A minibinder against bacterial tRNA-specific adenosine deaminase

The starting design is a helical minibinder of 94 residues, modelled lying across strands, loops and neighbouring helices of a bacterial tRNA-specific adenosine deaminase.

Target: MKRALHQAKQGLMRDEVPVGVVLYHEPLSRVIFEGHNLTQTLNTPLAHAEMLAIQEGLRALKAPFLTDCTLYVTLEPCAFCAAGLILSRVGRVVFGAYNPKGGALVHGPHLFDTSPSFAPSYVGGVREDEAGQLLQTFFQQKRKASPEAPDFGPWGG

Starting design: MSKKEKEKKERERKEAIKQMKNFKKDLERKAKMKGLPVEEVFGEEELENFLALARFYLPLPPAKDYEDLLEKFKEKGYDPRKLYYEIMKEVEKL

The binder's first helix runs past target Val106, Tyr122 and Ser121 toward target Glu26. Its second covers target Val123 through Glu128, and its third reaches target Arg127. Residues belong to the binder unless marked as the target's. All structures and binding outcomes here are computed, not measured. Each candidate is built on the baseline, the best design so far, and compared with it.

Isoleucine in place of Glu46, with phenylalanine in place of Leu53, is predicted to be strongly unfavorable for binding. In the baseline's second helix, Glu46 forms a salt bridge with target Arg92 and Leu53 rests on target Val123. The candidate cannot be placed reliably, so neither substitution can be singled out.

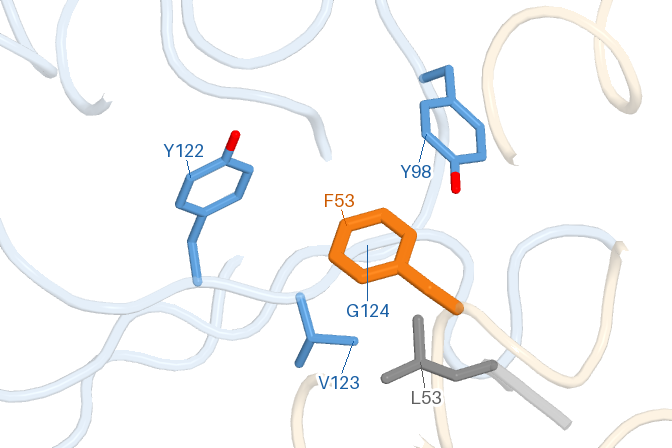
Phenylalanine (orange) in place of Leu53 (gray), with target Tyr122, Val123 and Gly124 (blue). These views use one predicted model apiece and draw its polar contacts as dashes; the text follows the consensus of the predictions, so the two can differ.

Lysine in place of Arg55, with leucine in place of Pro80: unfavorable in the prediction. Lysine keeps the second helix's salt bridge to target Glu128, and position 80, in the fourth helix, has no lasting contact. Glu15 loses its hydrogen bond to target Tyr122, but which substitution is responsible is unclear.

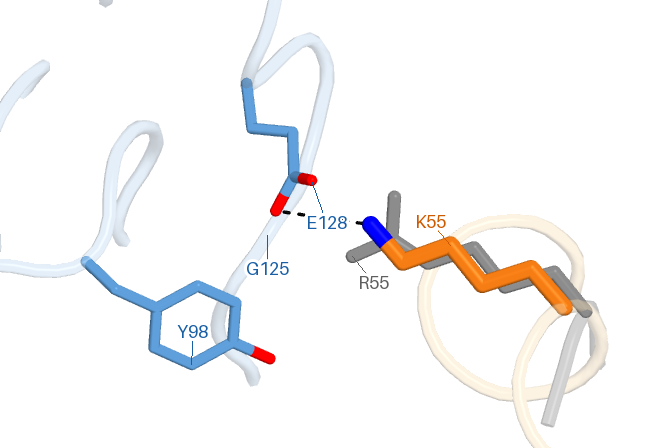
Lysine in place of Arg55, with target Tyr98, Gly125 and Glu128.

The binder takes tyrosine in place of Phe56, and predicted binding is enhanced. The phenylalanine, on the second helix, only grazes target Tyr98, whereas tyrosine lies against target Glu128 and hydrogen-bonds to it. The added hydroxyl plausibly settles this helix, since Ala52 also meets target Gly125 and Arg55 pairs with target Asp129. This becomes the baseline.

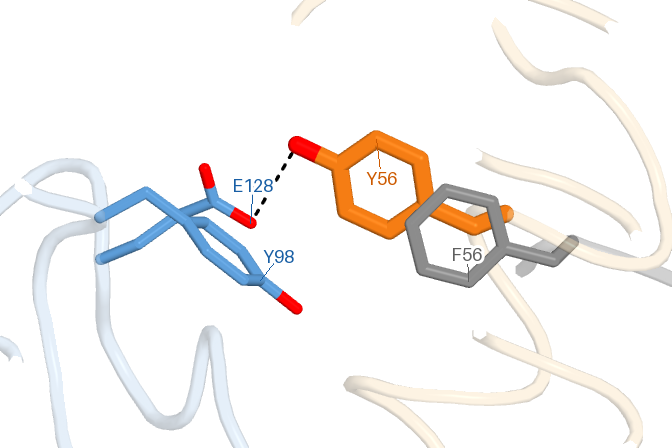
Tyrosine in place of Phe56, with target Tyr98 and Glu128.

With glutamine in place of Glu12 and lysine in place of Glu86, predicted affinity rises. These positions, in the first and fourth helices, have no persistent target contact before or after, so contacts do not explain the gain. Less negative charge may suit the acidic stretch from target Glu128 to Glu130. Both substitutions are carried forward.

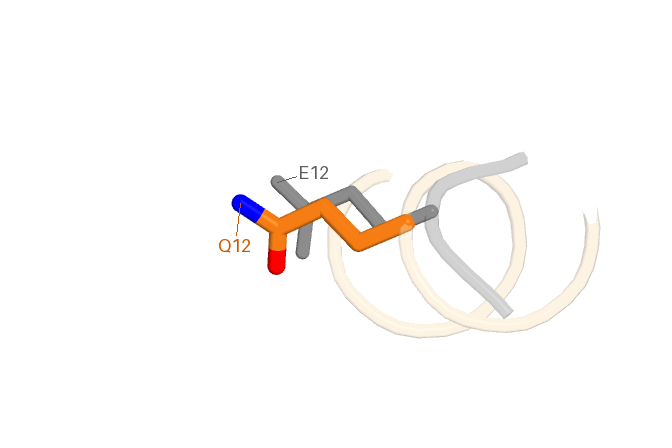
Glutamine in place of Glu12, with no target residue near enough to show.

Lysine in place of Glu67 is predicted to be neutral for binding. Neither side chain steadily engages the target from this third-helix position, which may be why charge reversal is tolerated. The baseline keeps glutamate.

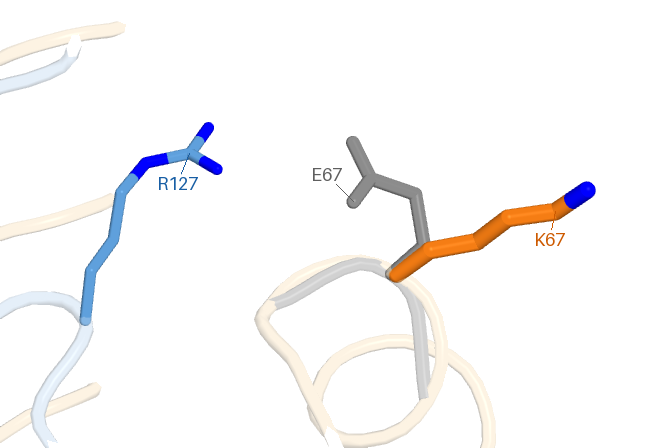
Lysine in place of Glu67, with target Arg127.

Valine in place of Glu45, with tryptophan in place of Lys64: highly unfavorable, as modelled. Glu45, on the second helix, hydrogen-bonds to target Tyr72, and the loop backbone at Lys64 to target Gln133. Valine's side chain cannot hydrogen-bond and tryptophan may crowd the loop, but without a dependable structure these are guesses.

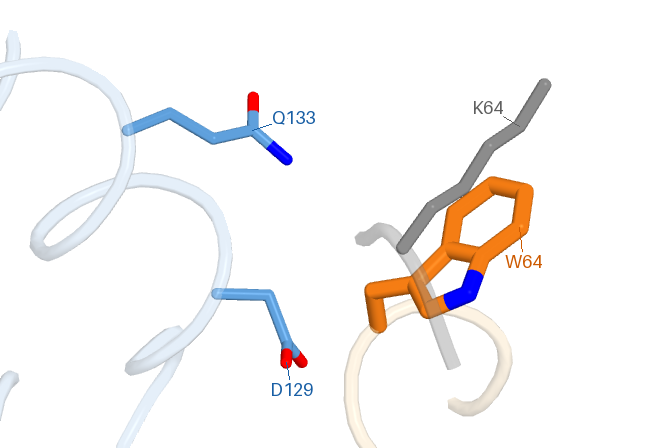
Tryptophan in place of Lys64, overlaid on the baseline pose, with target Asp129 and Gln133.

The binder takes glutamate in place of Asp65, and predicted binding is severely impaired. Asp65 sits against target Glu130, in the loop before the third helix. Charge is conserved, so side-chain length or loop geometry probably matters, though no trustworthy pose emerges to show how.

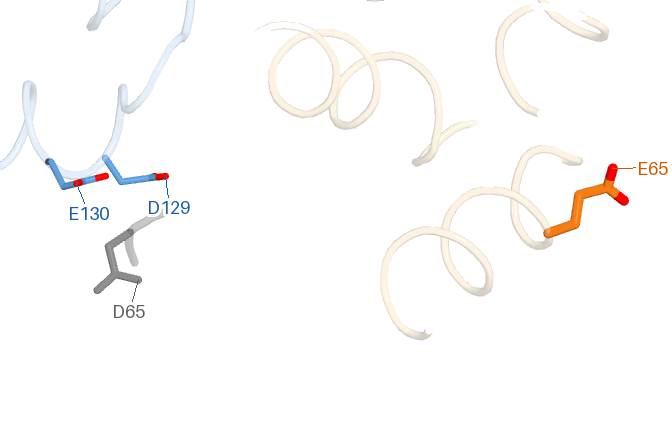
Glutamate in place of Asp65, overlaid on the baseline pose, with target Asp129 and Glu130.

With tryptophan in place of Asn49 and histidine in place of Tyr66, computed affinity falls sharply. On the second helix, tryptophan retains asparagine's contacts with target Val123 and Val126 and adds target Tyr72, Arg92 and Val94. Histidine, on the third, hardly reaches target Arg127 and loses tyrosine's backbone hydrogen bond to target Glu130. Either substitution could be at fault, and broader contact at one site does not guarantee a better interface.

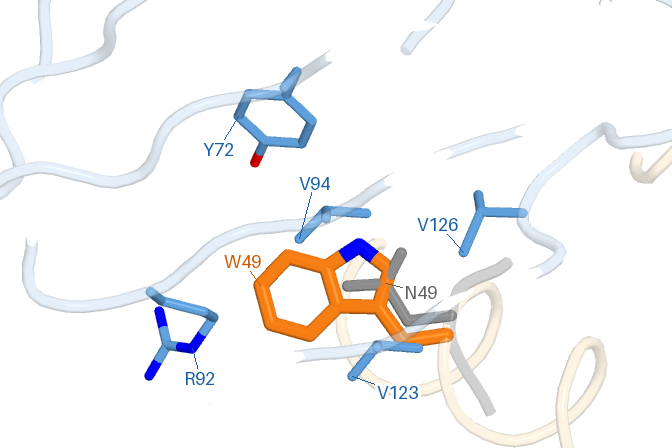
Tryptophan in place of Asn49, with target Tyr72, Arg92, Val94, Val123 and Val126.

Methionine in place of Glu15 is unfavorable for modelled binding. This first-helix position still touches target Val106, adds target His107 and no longer sets a negative charge near target Asp113. However, it stops hydrogen-bonding to target Tyr122, as does Lys18, and those bonds seem to outweigh the relief from repulsion.

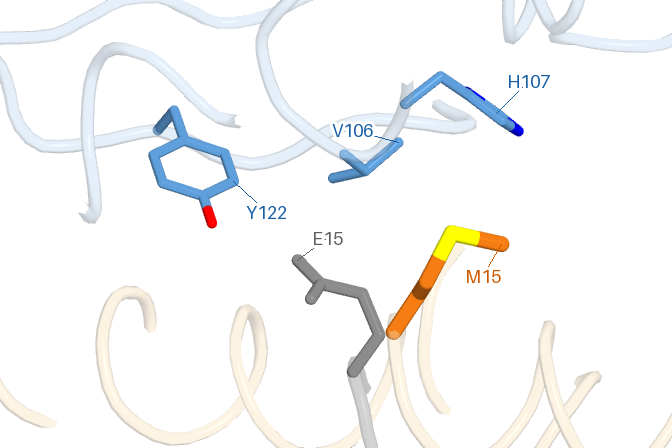
Methionine in place of Glu15, with target Val106, His107 and Tyr122.

Alanine in place of Glu15, with asparagine in place of Gln19: strongly unfavorable in the prediction. Alanine touches target Val106 but cannot hydrogen-bond to target Tyr122. One turn along, asparagine still lies against that tyrosine but loses glutamine's bond to the backbone of target Gly124, presumably because it is shorter. The losses may add together.

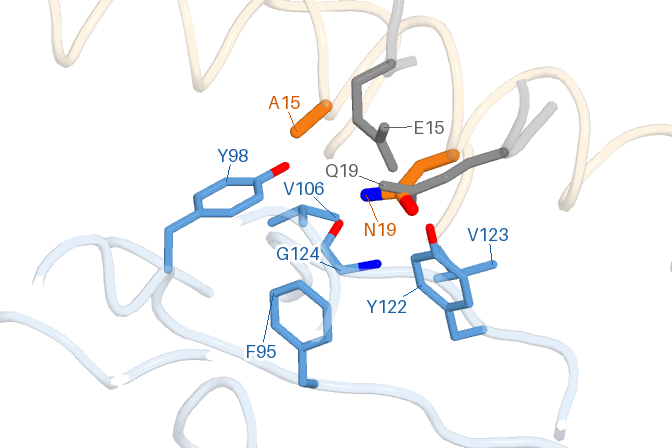
Alanine in place of Glu15 and asparagine in place of Gln19, with target Val106, Tyr122 and Gly124.

The binder takes proline in place of Glu15, and predicted binding is impaired. Contact with target Val106 survives, but position 15 and Lys18 again lose their hydrogen bonds to target Tyr122. Proline can strain a helix, although the similar result with methionine points to the missing carboxylate.

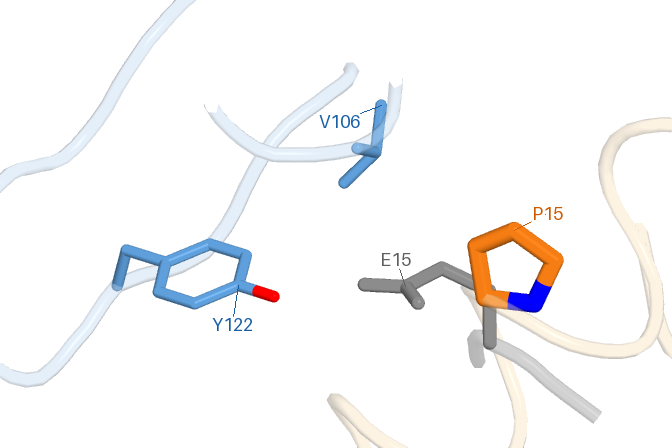
Proline in place of Glu15, with target Val106 and Tyr122.

With valine in place of Ala52 and leucine in place of Ala63, expected affinity drops steeply. Ala52 fits against target Gly125 and Val126, while Ala63, in a loop, just brushes target Asp129. Extra bulk at 52 could push the second helix away, but the pose is uncertain and leucine may contribute.

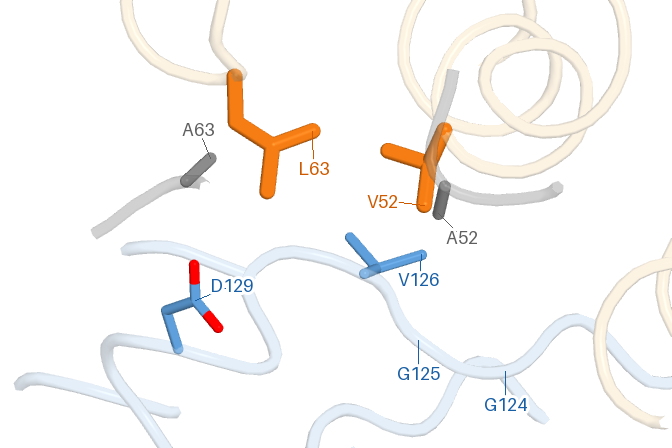
Valine in place of Ala52 and leucine in place of Ala63, with target Gly125, Val126 and Asp129.

Lysine in place of Glu15, with tyrosine in place of Gln19, is predicted to be very unfavorable. The original residues hydrogen-bond to target Tyr122 and Gly124. A reversed charge and a bulky ring may disrupt that arrangement, though no reliable complex is available to check.

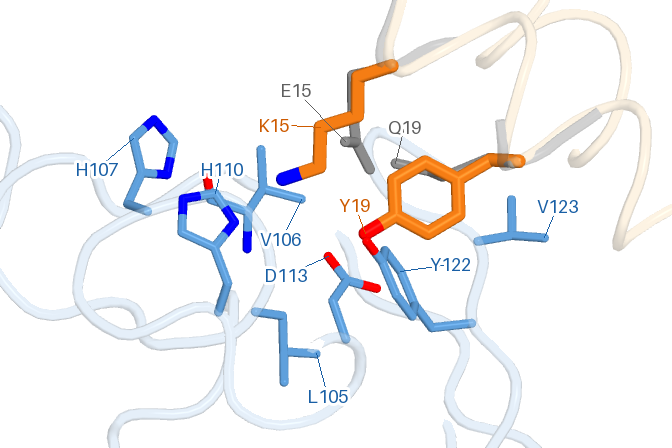
Lysine in place of Glu15 and tyrosine in place of Gln19, overlaid on the baseline pose, with target Val106, Asp113 and Tyr122.

Isoleucine in place of Lys30: favorable, as computed. Lysine has no stable target contact in the baseline, whereas isoleucine leans on target Glu26. Nearby, Met33 gains contact with target Pro27 and Asp68, and Lys34 bonds to the backbone of target Glu26. The compact nonpolar side chain appears to seat this end of the first helix, even as Glu45 leaves target Tyr72. This becomes the baseline.

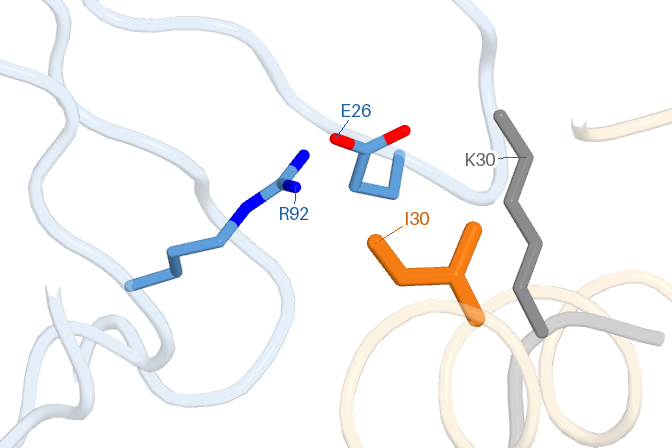
Isoleucine in place of Lys30, with target Glu26 and Arg92.

The binder takes tyrosine in place of Arg29 and threonine in place of Leu53, and modelled binding weakens. Where arginine only skims the target from the first helix, tyrosine hydrogen-bonds to target Asp68. The smaller, more polar threonine largely gives up leucine's contact with target Val123, which may cost more than the new bond returns.

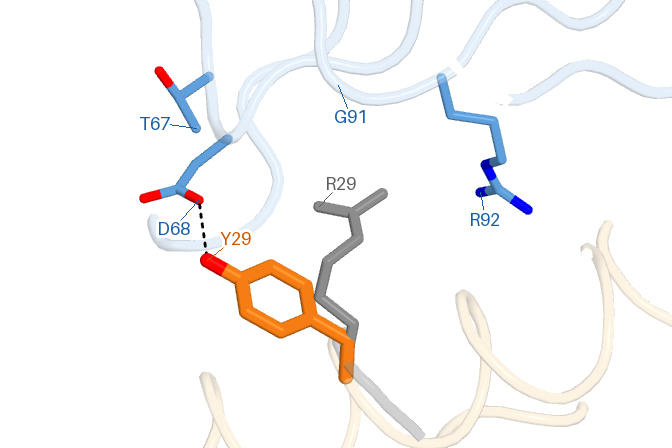
Tyrosine in place of Arg29, with target Thr67, Asp68, Gly91 and Arg92.

With isoleucine in place of Leu53, predicted affinity stays about level. Contact with target Val123 is preserved, suggesting that a similarly sized aliphatic side chain suffices. The baseline keeps leucine.

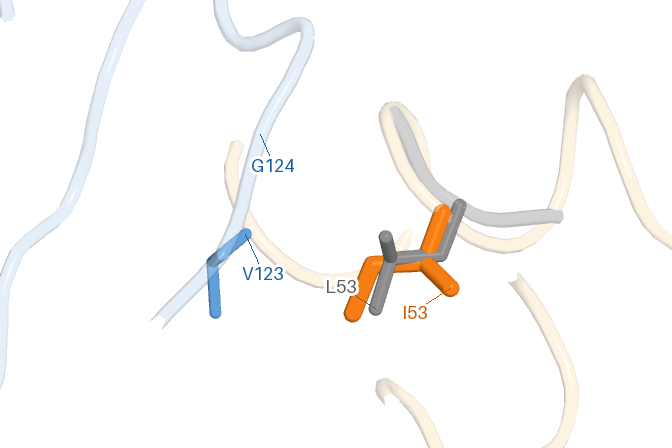
Isoleucine in place of Leu53, with target Val123 and Gly124.

Phenylalanine in place of Tyr56 is unfavorable for predicted binding. Without its hydroxyl, the ring loses the hydrogen bond to target Glu128 and rests on target Tyr98. Ala52 parts from target Gly125 and Arg55 from target Asp129, mirroring the earlier gains and supporting the idea that the hydroxyl positions this helix.

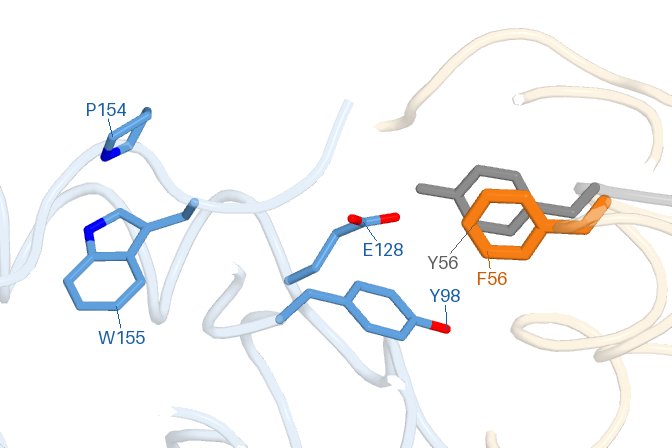
Phenylalanine in place of Tyr56, with target Tyr98 and Glu128.

Valine in place of Tyr66: severely unfavorable in the prediction. Tyrosine lies against target Arg127 and bonds through its backbone to target Glu130, while valine holds no lasting contact. Tyr56 also loses its bond to target Glu128, so the ring at 66 probably braces the neighbouring interface.

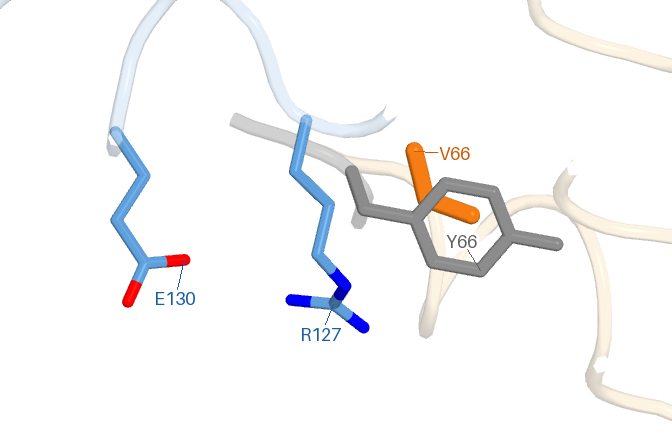
Valine in place of Tyr66, with target Arg127 and Glu130.

The best design carries glutamine in place of Glu12, isoleucine in place of Lys30, tyrosine in place of Phe56 and lysine in place of Glu86. Its interface is confidently modelled, and it is predicted to bind far better than the starting design.

Final design: MSKKEKEKKERQRKEAIKQMKNFKKDLERIAKMKGLPVEEVFGEEELENFLALARYYLPLPPAKDYEDLLEKFKEKGYDPRKLYYKIMKEVEKL

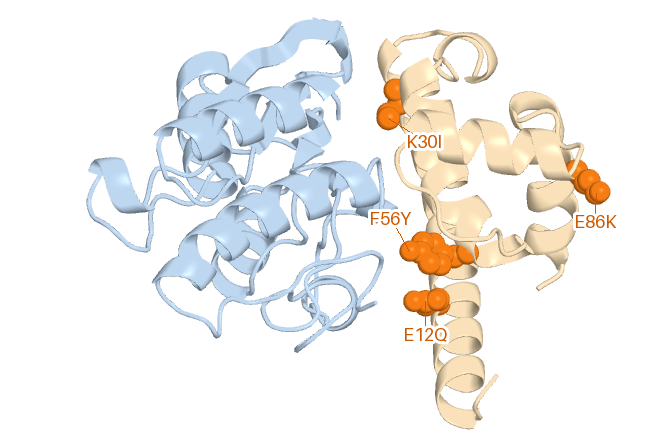
The final complex, with the target pale blue, the binder pale orange and the substituted side chains as orange spheres.

On the first helix, the predictions favor Glu15 and Lys18 hydrogen-bonding to target Tyr122, Gln19 reaching the backbone of target Gly124, and isoleucine at 30 against target Glu26. On the second, they favor tyrosine at 56 for target Glu128, leucine or isoleucine at 53 for target Val123, and probably a small residue at 52. Beyond it, they favor Asp65 and Tyr66 against target Glu130 and Arg127, while Gln12 and Lys86 are supported only as a pair.

The predictions argue against removing the carboxylate at 15, the hydroxyl at 56 or the ring at 66, and against lengthening Asp65. Added bulk at 19, 49, 52 or 53 also looks risky, although that evidence comes only from paired substitutions.